Target, a stress-response A/B barrel domain-containing protein from Actinomycetes: MIRHIAVIKLKPGCTPEQEQTFIDMVEDLVHHVDEIVSMSVGRSIGLDGSPTGAVALAADFANLADLNTYLTHPRHLAVSAYVAEIKETAMGADFEIERLEQA

Starting nanobody (VHH): QVQLVESGGALVQPGGSLRLSCAASGFTGEILYMRWYRQAPGKEREWVAGMVVGYGHTSYEDSVKGRFTISRDDARNTVYLQMNSLKPEDTAVYYCNVISDREYWGQGTQVTVSS

Modelled complex:
């Protein structure tokens, strides 16, 4: 299982409408990309040490091939193009997740 | 074959208006995002306006907000850019851009704002 995470800091001039459009586009991916095992997206709460004016997402995929299908999907291309217009910066990571066993 | 054809570029005086059209044809996939870009002489191509299909959401580069309006004729797969209160700095080649199964670009149409 691969977990894909991203944090996108939006430009200072980004409107609430632009932010919501981004969130809506990300949520819509679940309806068009069967490879997504799970998806969560939301506004950063802005706790101490975390960015404000940011949107974060986490998505899970069965394997790297499924993640690559997601990354190359036309709807993901549209999301990426839209984000490029409203973001200040972004950071992300992809990593393997394993089930943690209780002792 | 996918084609994007821009039209409506012209020479206009400062304070004037123009309406650009982009006729989209040959798409077999869903059109997802429609945009206008522009490129002034000696400068990089820059995003001007965008419309996310299905959400009705439009967005604009700060220097054109309140002056430019992107719209679409859903029946004709045509996107428009209404440009009002034109300024000399709006002089550029304007490009239509569409995201569907991939990104597509039009040939551009020249807008010149000069007295």
């Amino acid at each position: 299982m691969i977990r894909h995470i991203a944090v996108i800091k939006l430009k200072p001039g980004c409107t609430p409408e632009q932010e919501q459009t981004f969130i809506d586009m990300v949520e819509d991916l679940v309806h068009h990309v069967d490879e997504i095992v799970s998806m969560s997206v939301g506004r950063s709460i802005g706790l101490d040490g975390s960015p404000t004016g940011a949107v974060a997402l986490a998505a899970d995929f069965a394997n790297l091939a499924d993640l690559n299908t997601y990354l190359t999907h036309p709807r993901h291309l549209a999301v990426s193009a839209y984000v490029a217009e409203i973001k200040e910066t972004a950071m992300g990571a992809d990593f393997e997740i394993e089930r943690l066993e209780q002792a | 074959q996918v084609q994007l054809v821009e039209s409506g570029g012209a020479l206009v005086q400062p304070g004037g208006s123009l309406r650009l059209s982009c006729a989209a044809s040959g798409f077999t996939g869903e059109i997802l995002y429609m945009r206008w870009y522009r490129q002034a002489p000696g400068k990089e191509r820059e995003w001007v306006a965008g419309m996310v299909v299905g959400y009705g959401h439009t967005s604009y580069e700060d220097s054109v907000k309140g002056r430019f309006t992107i719209s679409r004729d859903d029946a004709r797969n045509t996107v428009y850019l209404q440009m009002n209160s034109l300024k000399p700095e709006d002089t550029a080649v304007y490009y239509c851009n569409v995201i569907s199964d991939r990104e597509y670009w039009g040939q551009g149409t020249q807008v010149t704002v000069s007295s």

Residues are numbered sequentially along each chain, not by an antibody scheme. The site lay on two helical stretches of the target, Glu17 to Asp28 and Pro74 to Ile86. The binder's CDR2 lay mainly against the former, and its CDR1 and CDR3 against the latter, where framework residues Arg35 and Trp47 also reached target Glu85. All structures and effects described here came from structure prediction, and binding was never measured. Each candidate carried substitutions in the binder and was compared with the running best, initially the starting nanobody.

The first candidate combined Glu30→Asp in CDR1 with Ile99→Leu in CDR3, and the predicted effect was negative. Glu30 had formed a salt bridge with target Arg75, and Ile99 had rested against target Leu77 and Ala78. Both substitutions were conservative, but the complex could not be modelled reliably, so the cause remained unclear.

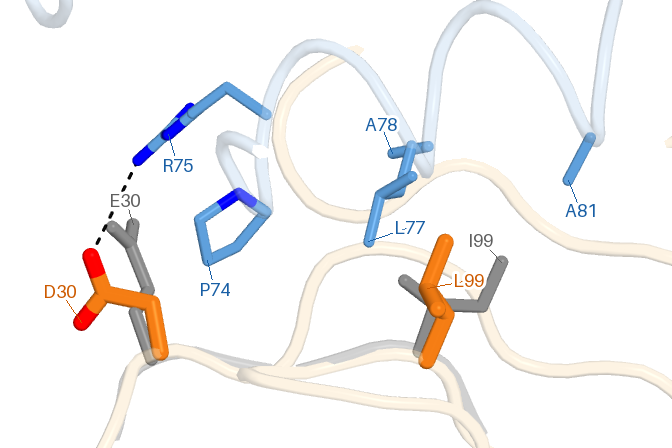
Glu30→Asp and Ile99→Leu near target Arg75, Leu77 and Ala78, with old side chains in gray, new ones in orange and target residues in blue. These views use one predicted model apiece and draw its polar contacts as dashes; the discussion ignores those that don't recur across predictions.

Arg35→Thr in the framework, with Tyr55→Gln in CDR2, was predicted to be damaging. Short, neutral threonine could not replace arginine's salt bridge to target Glu85, and binder Tyr33 lost its hold on that glutamate too. Tyr55 had covered target Asp24, Met25 and Asp28 and hydrogen-bonded to the Asp24 backbone, whereas glutamine only grazed them. Either loss could have contributed.

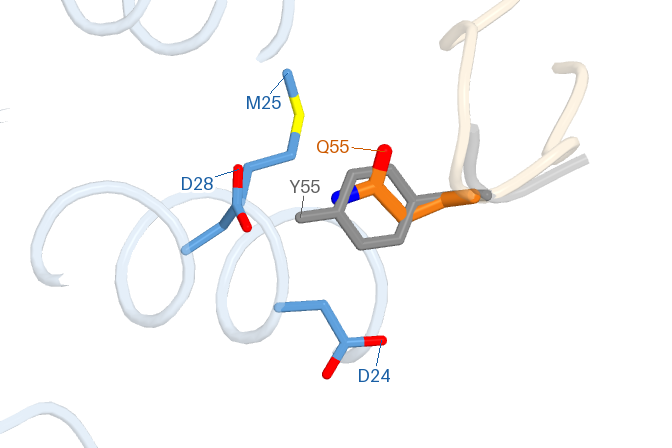
Tyr55→Gln beside target Asp24, Met25 and Asp28.

Pairing Tyr33→Val in CDR1 with Asp101→Asn in CDR3 had a negative predicted effect. Tyr33 had lain against target Ala81, Tyr82 and Glu85, hydrogen-bonding to the last, while Asp101 scarcely reached target Pro74. Valine offered less reach and no hydroxyl, and asparagine removed a charge, but no dependable pose emerged to show which mattered.

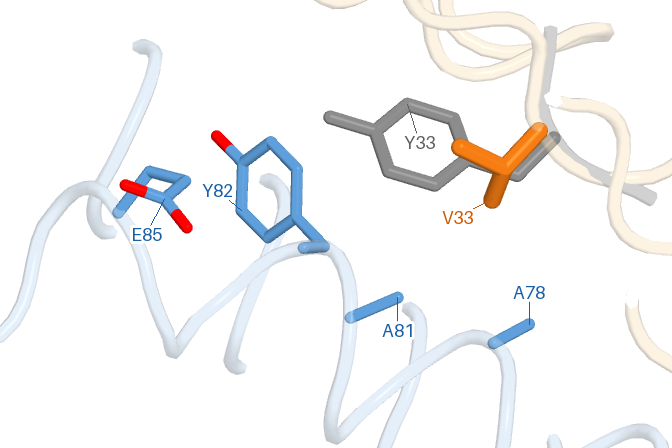
Tyr33→Val beside target Ala78, Ala81, Tyr82 and Glu85.

Leu32→Gly and Tyr33→Glu in CDR1, together with Ser59→Val in CDR2, were predicted to be severely damaging. The binder could not be placed with confidence. Glycine removed the side chain that had covered target Pro74, Arg75 and Ala78, and glutamate would have brought a like charge near target Glu85. Both were plausible causes, while Ser59 had only brushed target Gln18 and Tyr82.

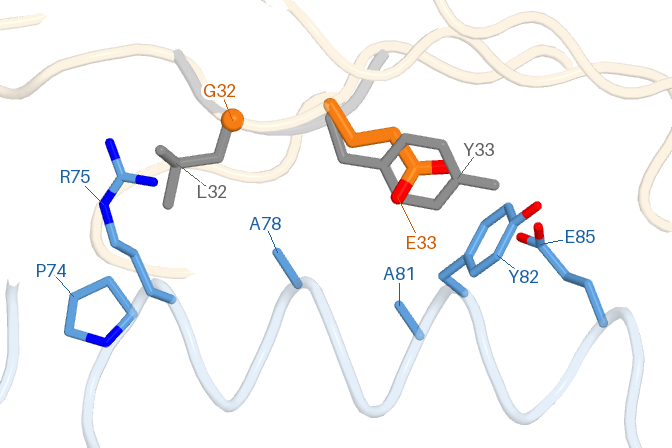
Leu32→Gly and Tyr33→Glu, superimposed on the earlier design's pose, near target Pro74, Arg75, Ala78, Tyr82 and Glu85.

For Ile99→Leu alone, the predicted effect was negative. Leucine met target Leu77 and Ala78 just as isoleucine had, and the differences appeared in CDR2. Binder His57 exchanged its hydrogen bond to target Thr21 for one to Tyr82 and leaned on Gln18, while binder Tyr55 reached Thr21. These shifts did not clearly explain the decline.

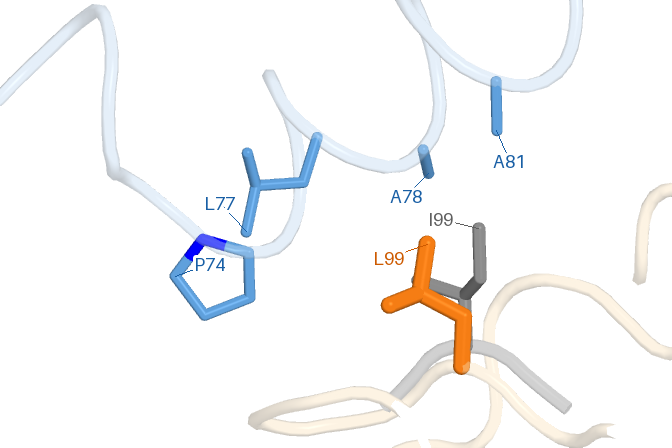
Ile99→Leu beside target Pro74, Leu77, Ala78 and Ala81.

His57→Ala in CDR2, combined with Ile99→Leu, was predicted to be advantageous. Alanine gave up the hydrogen bond to target Thr21 but sat against both Thr21 and Tyr82, while Leu99 retained the contacts of isoleucine. New hydrogen bonds joined the backbone of binder Thr58 to target Gln18, and binder Ser59 to target Glu85. Since Ile99→Leu alone had been unfavorable, the gain pointed to the alanine, which perhaps let CDR2 settle differently against the helices. This candidate became the running best.

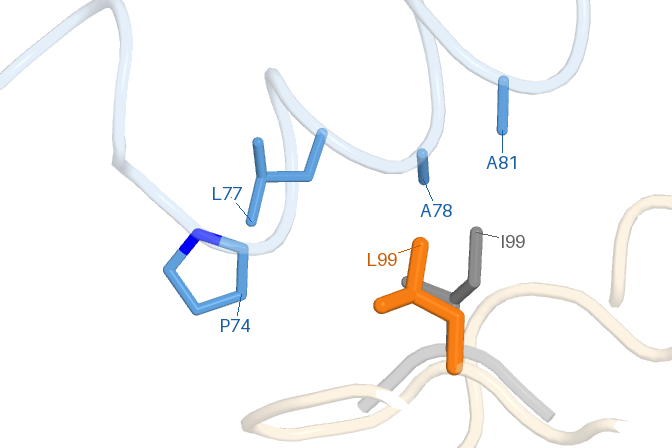
Ile99→Leu with target Leu77 and Ala78, flanked by Pro74 and Ala81.

The combination of Tyr55→Asp and Ser59→Val was predicted to be tolerated. Aspartate made no lasting contact where tyrosine had covered target Thr21, Asp24 and Met25. Valine traded serine's hydrogen bond to target Glu85 for packing against Tyr82, Glu85 and Ile86. A gain at position 59 may have offset a loss at 55, although neither was tested separately. The running best was retained.

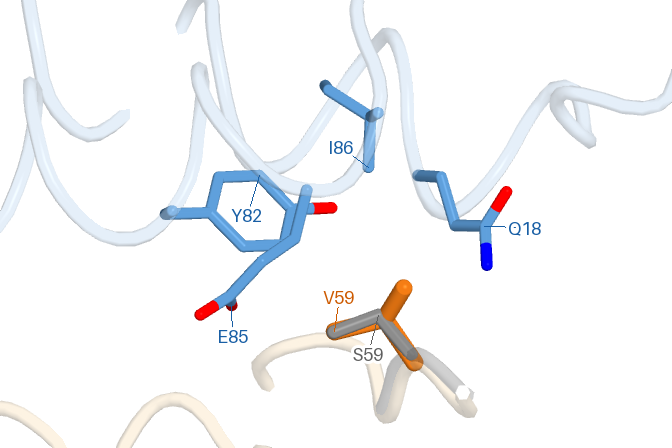
Ser59→Val among target Gln18, Tyr82, Glu85 and Ile86.

Val52→Ile in CDR2 and Ser100→Asp in CDR3 together had a strongly negative predicted effect, with no reliable pose. Val52 had nestled against target Met25 and Tyr82, where an extra methyl group may not have fitted. Ser100 had been only marginally in touch with target Pro74, but the added charge could not be excluded as a cause.

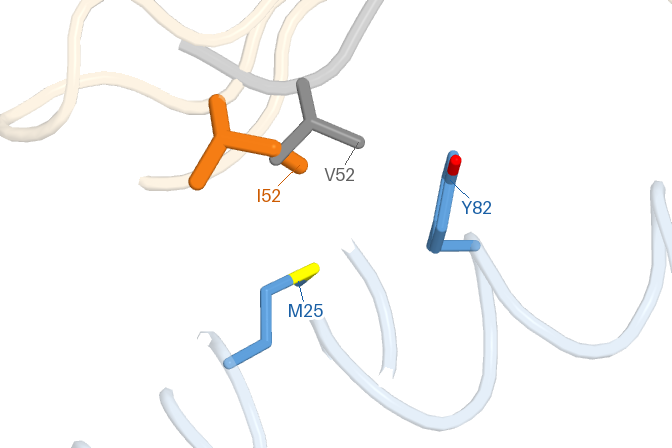
Val52→Ile beside target Met25 and Tyr82.

With Tyr33→Leu and the CDR2 substitution Gly56→Leu, the predicted effect was positive. Leu33 relinquished tyrosine's contacts with target Ala81, Tyr82 and Glu85, including the hydrogen bond, and lay against Ala78 instead. Position 56 remained at the fringe of target Glu17. Binder Val52 gained target Thr21, while binder Ala57 left Tyr82. Leucine plausibly suited the small, nonpolar Ala78, though the contacts did not fully explain the gain. Both substitutions were carried forward.

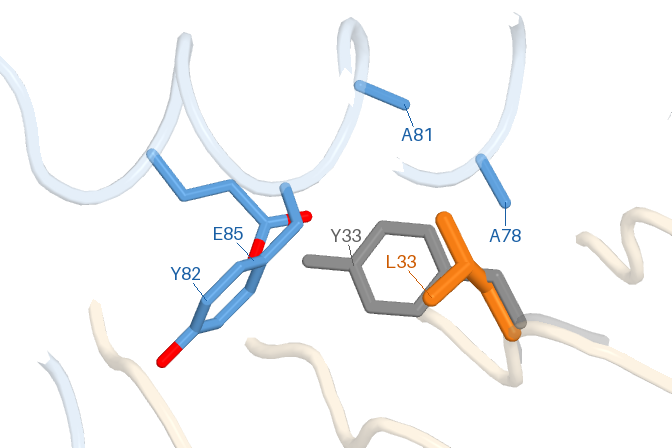
Tyr33→Leu beside target Ala78, Ala81, Tyr82 and Glu85.

A candidate bearing Leu32→Asp, Arg35→His and Leu56→Phe was predicted to be highly damaging. Its pose was uncertain. Arg35 by then only skirted target Ala81 and Glu85, and Leu56 was similarly peripheral. Suspicion therefore fell mainly on Asp32, which put a charge where leucine had covered target Pro74, Arg75 and Ala78, although the effects could not be separated.

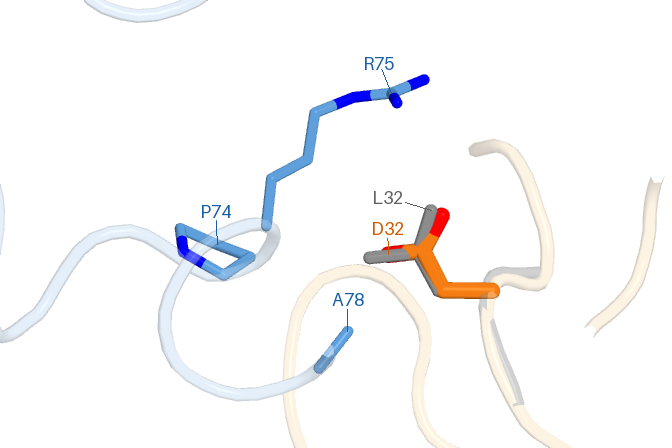
Leu32→Asp, overlaid on the earlier design's pose, near target Pro74, Arg75 and Ala78.

Leu33→Val, Tyr55→Lys and Asp101→Lys jointly produced a large negative predicted effect. No trustworthy arrangement was obtained. Valine shortened the side chain facing target Ala78, Lys55 removed the ring lying over target Thr21, Asp24 and Met25, and Lys101 reversed a charge near target Pro74. The acidic target residues around position 55 were evidently not enough to make this more basic combination favorable.

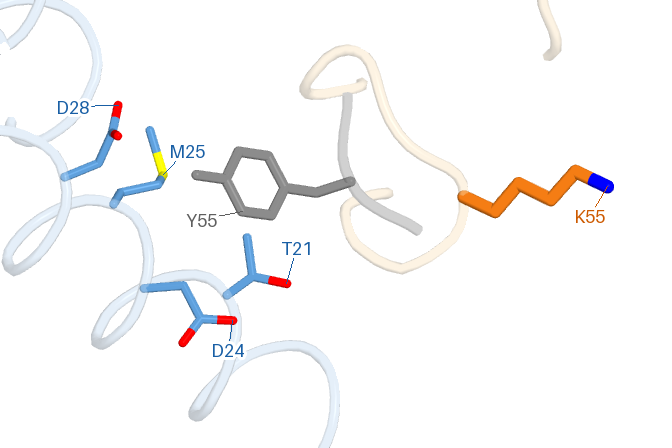
Tyr55→Lys, placed on the earlier design's pose, near target Thr21, Asp24, Met25 and Asp28.

The single substitution Leu32→Ile was predicted to be severely damaging. Isoleucine still met target Arg75 and Ala78 but no longer Pro74. Because the two residues are isomers, the result suggested that shape mattered here beyond hydrophobicity, with branching next to the backbone fitting poorly. Position 32 had now given a large decline with glycine, aspartate and isoleucine, though only the last was tested alone.

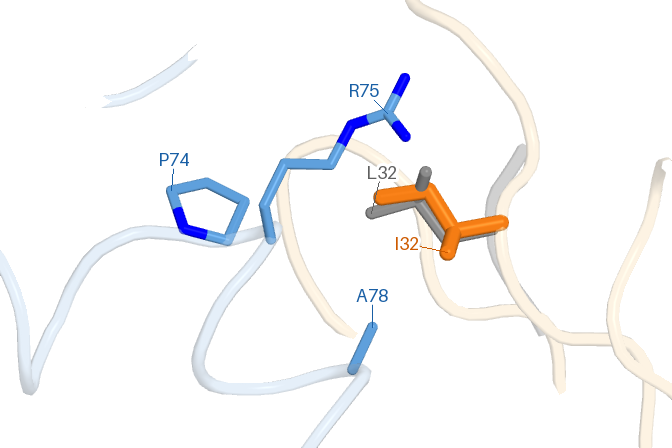
Leu32→Ile beside target Pro74, Arg75 and Ala78.

Glu30→Asp, Leu56→Gly and Asp101→Glu were together predicted to be advantageous. The shorter Asp30 preserved the salt bridge to target Arg75, while positions 56 and 101 stayed at the margins of target Glu17 and Pro74, respectively. Binder Ala57 lost a contact with target Gln18. Nothing in these contacts accounted for the improvement, but the return to glycine showed that Leu56 was dispensable in this combination. This candidate took over as the running best.

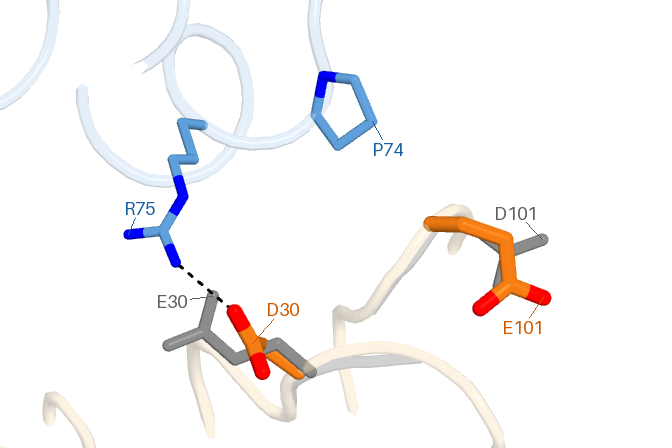
Glu30→Asp and Asp101→Glu near target Pro74 and Arg75.

Introducing Ala57→Leu with Leu99→Ile left the prediction essentially unchanged. Leu57 added target Glu17 and Gln18 to alanine's contacts with Thr21 and Tyr82, and Ile99 added Ala81 to Leu77 and Ala78. Binder Leu33 reached target Ala81 and Tyr82, and binder Arg35 regained its salt bridge to Glu85. However, binder Leu32 left target Pro74, and the hydrogen bonds from binder Thr58 and Ser59 disappeared. Gains and losses apparently balanced, and neither substitution was kept.

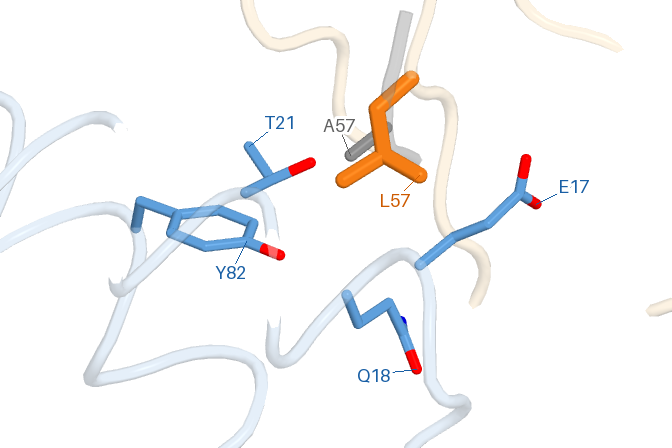
Ala57→Leu among target Glu17, Gln18, Thr21 and Tyr82.

The predicted effect of Ser100→Arg was negative. Like serine, arginine hardly touched target Pro74, so the contacts offered no explanation. A long, positively charged side chain in the same region as target Arg75 may have been unfavorable, or it may have disturbed CDR3 itself.

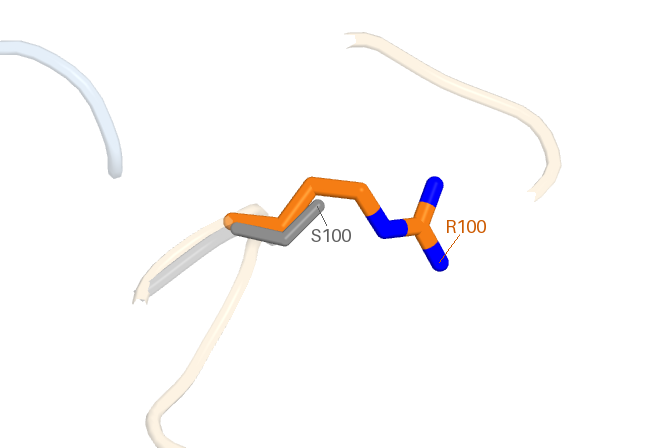
Ser100→Arg, with no target residue near enough to be shown.

Ser59→Tyr, made alone, had a positive predicted effect. Serine's hydrogen bond to target Glu85 gave way to packing against Tyr82, Glu85 and Ile86, and binder Trp47 also lost its hydrogen bond to Glu85. Covering this partly hydrophobic patch with a ring seemed to be worth more than those polar contacts, consistent with valine's earlier contacts on the same patch. Tyr59 entered the running best.

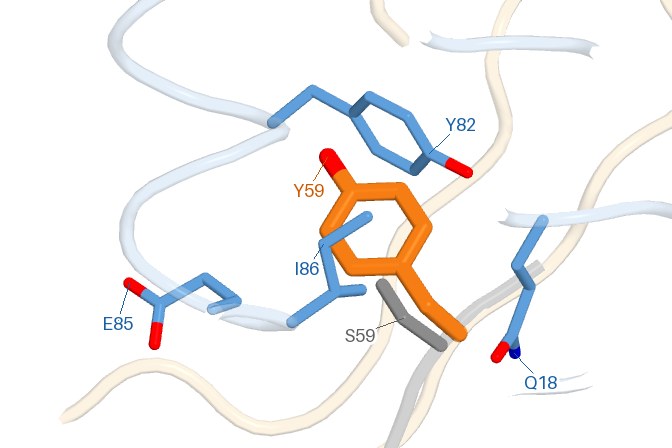
Ser59→Tyr among target Gln18, Tyr82, Glu85 and Ile86.

Leu33→Met with Ala57→Ser was predicted to be strongly damaging. Methionine kept the contact with target Ala78 and extended to Tyr82, and serine stayed against target Thr21 while hydrogen-bonding to it and to Glu17. The added contacts did not explain the decline. Burying a hydroxyl or ordering a flexible methionine may have carried a cost, but neither was examined alone.

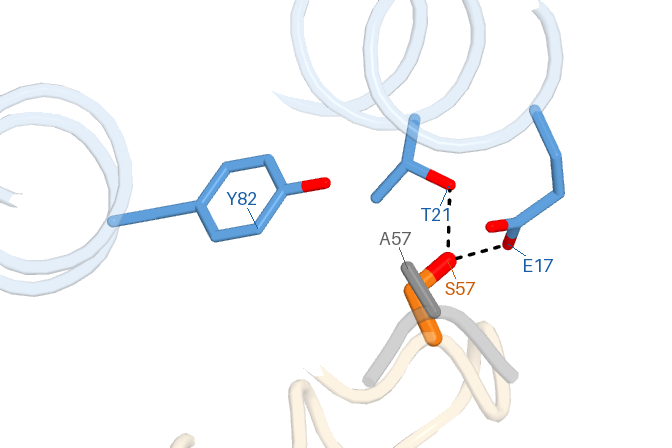
Ala57→Ser beside target Glu17, Thr21 and Tyr82.

Three CDR3 substitutions, Leu99→Ile, Ser100→Gln and Glu101→Arg, gave a negative predicted effect. Isoleucine touched target Leu77 as well as Ala78, where leucine had by then met only Ala78, and positions 100 and 101 remained peripheral to target Pro74. Binder Leu33 gained target Ala81 and Tyr82, but binder Leu32 slipped off Pro74. That slip had also occurred in a tolerated candidate, so the charge reversal at 101 was at least as plausible a cause.

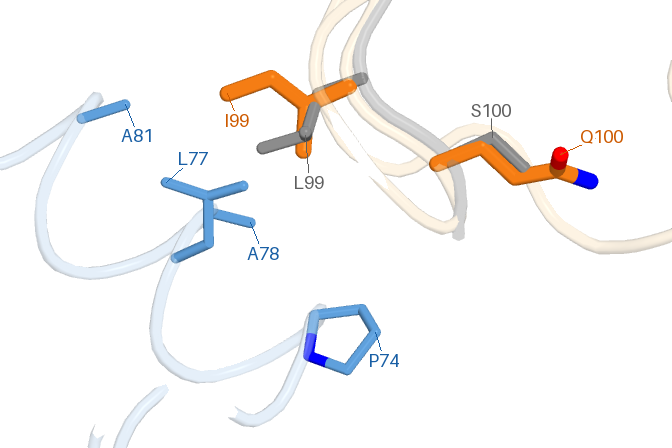
Leu99→Ile and Ser100→Gln near target Pro74, Leu77, Ala78 and Ala81.

Leu99→Phe was predicted to be tolerated. The ring reached target Leu77 in addition to Ala78, and binder Leu33 gained target Ala81, while binder Leu32 again lost Pro74. The position thus appeared to accept a larger hydrophobic residue without net benefit, and leucine was retained.

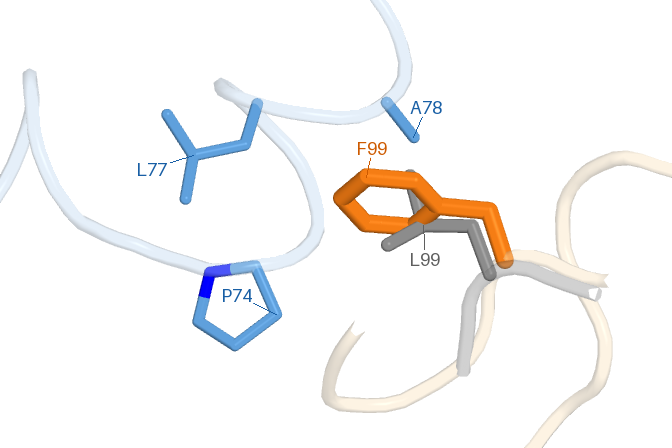
Leu99→Phe beside target Pro74, Leu77 and Ala78.

The best design overall was the candidate that introduced Tyr59: QVQLVESGGALVQPGGSLRLSCAASGFTGDILLMRWYRQAPGKEREWVAGMVVGYGATYYEDSVKGRFTISRDDARNTVYLQMNSLKPEDTAVYYCNVLSEREYWGQGTQVTVSS

It differed from the starting nanobody by Glu30→Asp, Tyr33→Leu, His57→Ala, Ser59→Tyr, Ile99→Leu and Asp101→Glu. It was predicted to be far better than the start, and its interface was modelled with confidence.

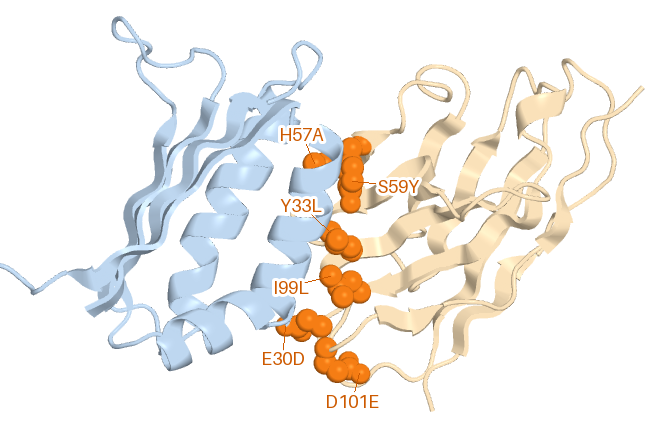
The final complex, with the target in pale blue, the binder in pale orange and side chains that differ from the start as orange spheres.

Taken together, the predictions favored a largely hydrophobic binder surface fitted closely to the target's helices. Around target Pro74, Arg75 and Ala78, they favored leucine specifically at binder position 32, an acidic residue at 30 to pair with Arg75, and leucine at 33 and a hydrophobic residue at 99 against Ala78. Across target Thr21, Asp24, Met25 and Tyr82, the preferred binder had valine at 52, tyrosine at 55 and alanine at 57, with the Thr58 backbone hydrogen-bonded to target Gln18, although Tyr55 was replaceable in one combination. Target Tyr82, Glu85 and Ile86 were best served by tyrosine at binder position 59, with Trp47 alongside Glu85.

The predictions argued most directly against isoleucine at binder position 32 and arginine at 100. On the weaker evidence of combined substitutions, they also disfavored glycine or aspartate at 32, valine, glutamate or methionine at 33, isoleucine at 52, serine at 57 and loss of the acidic residue at 101. Additional hydrogen bonds or contacts were not in themselves a guide to better predicted binding.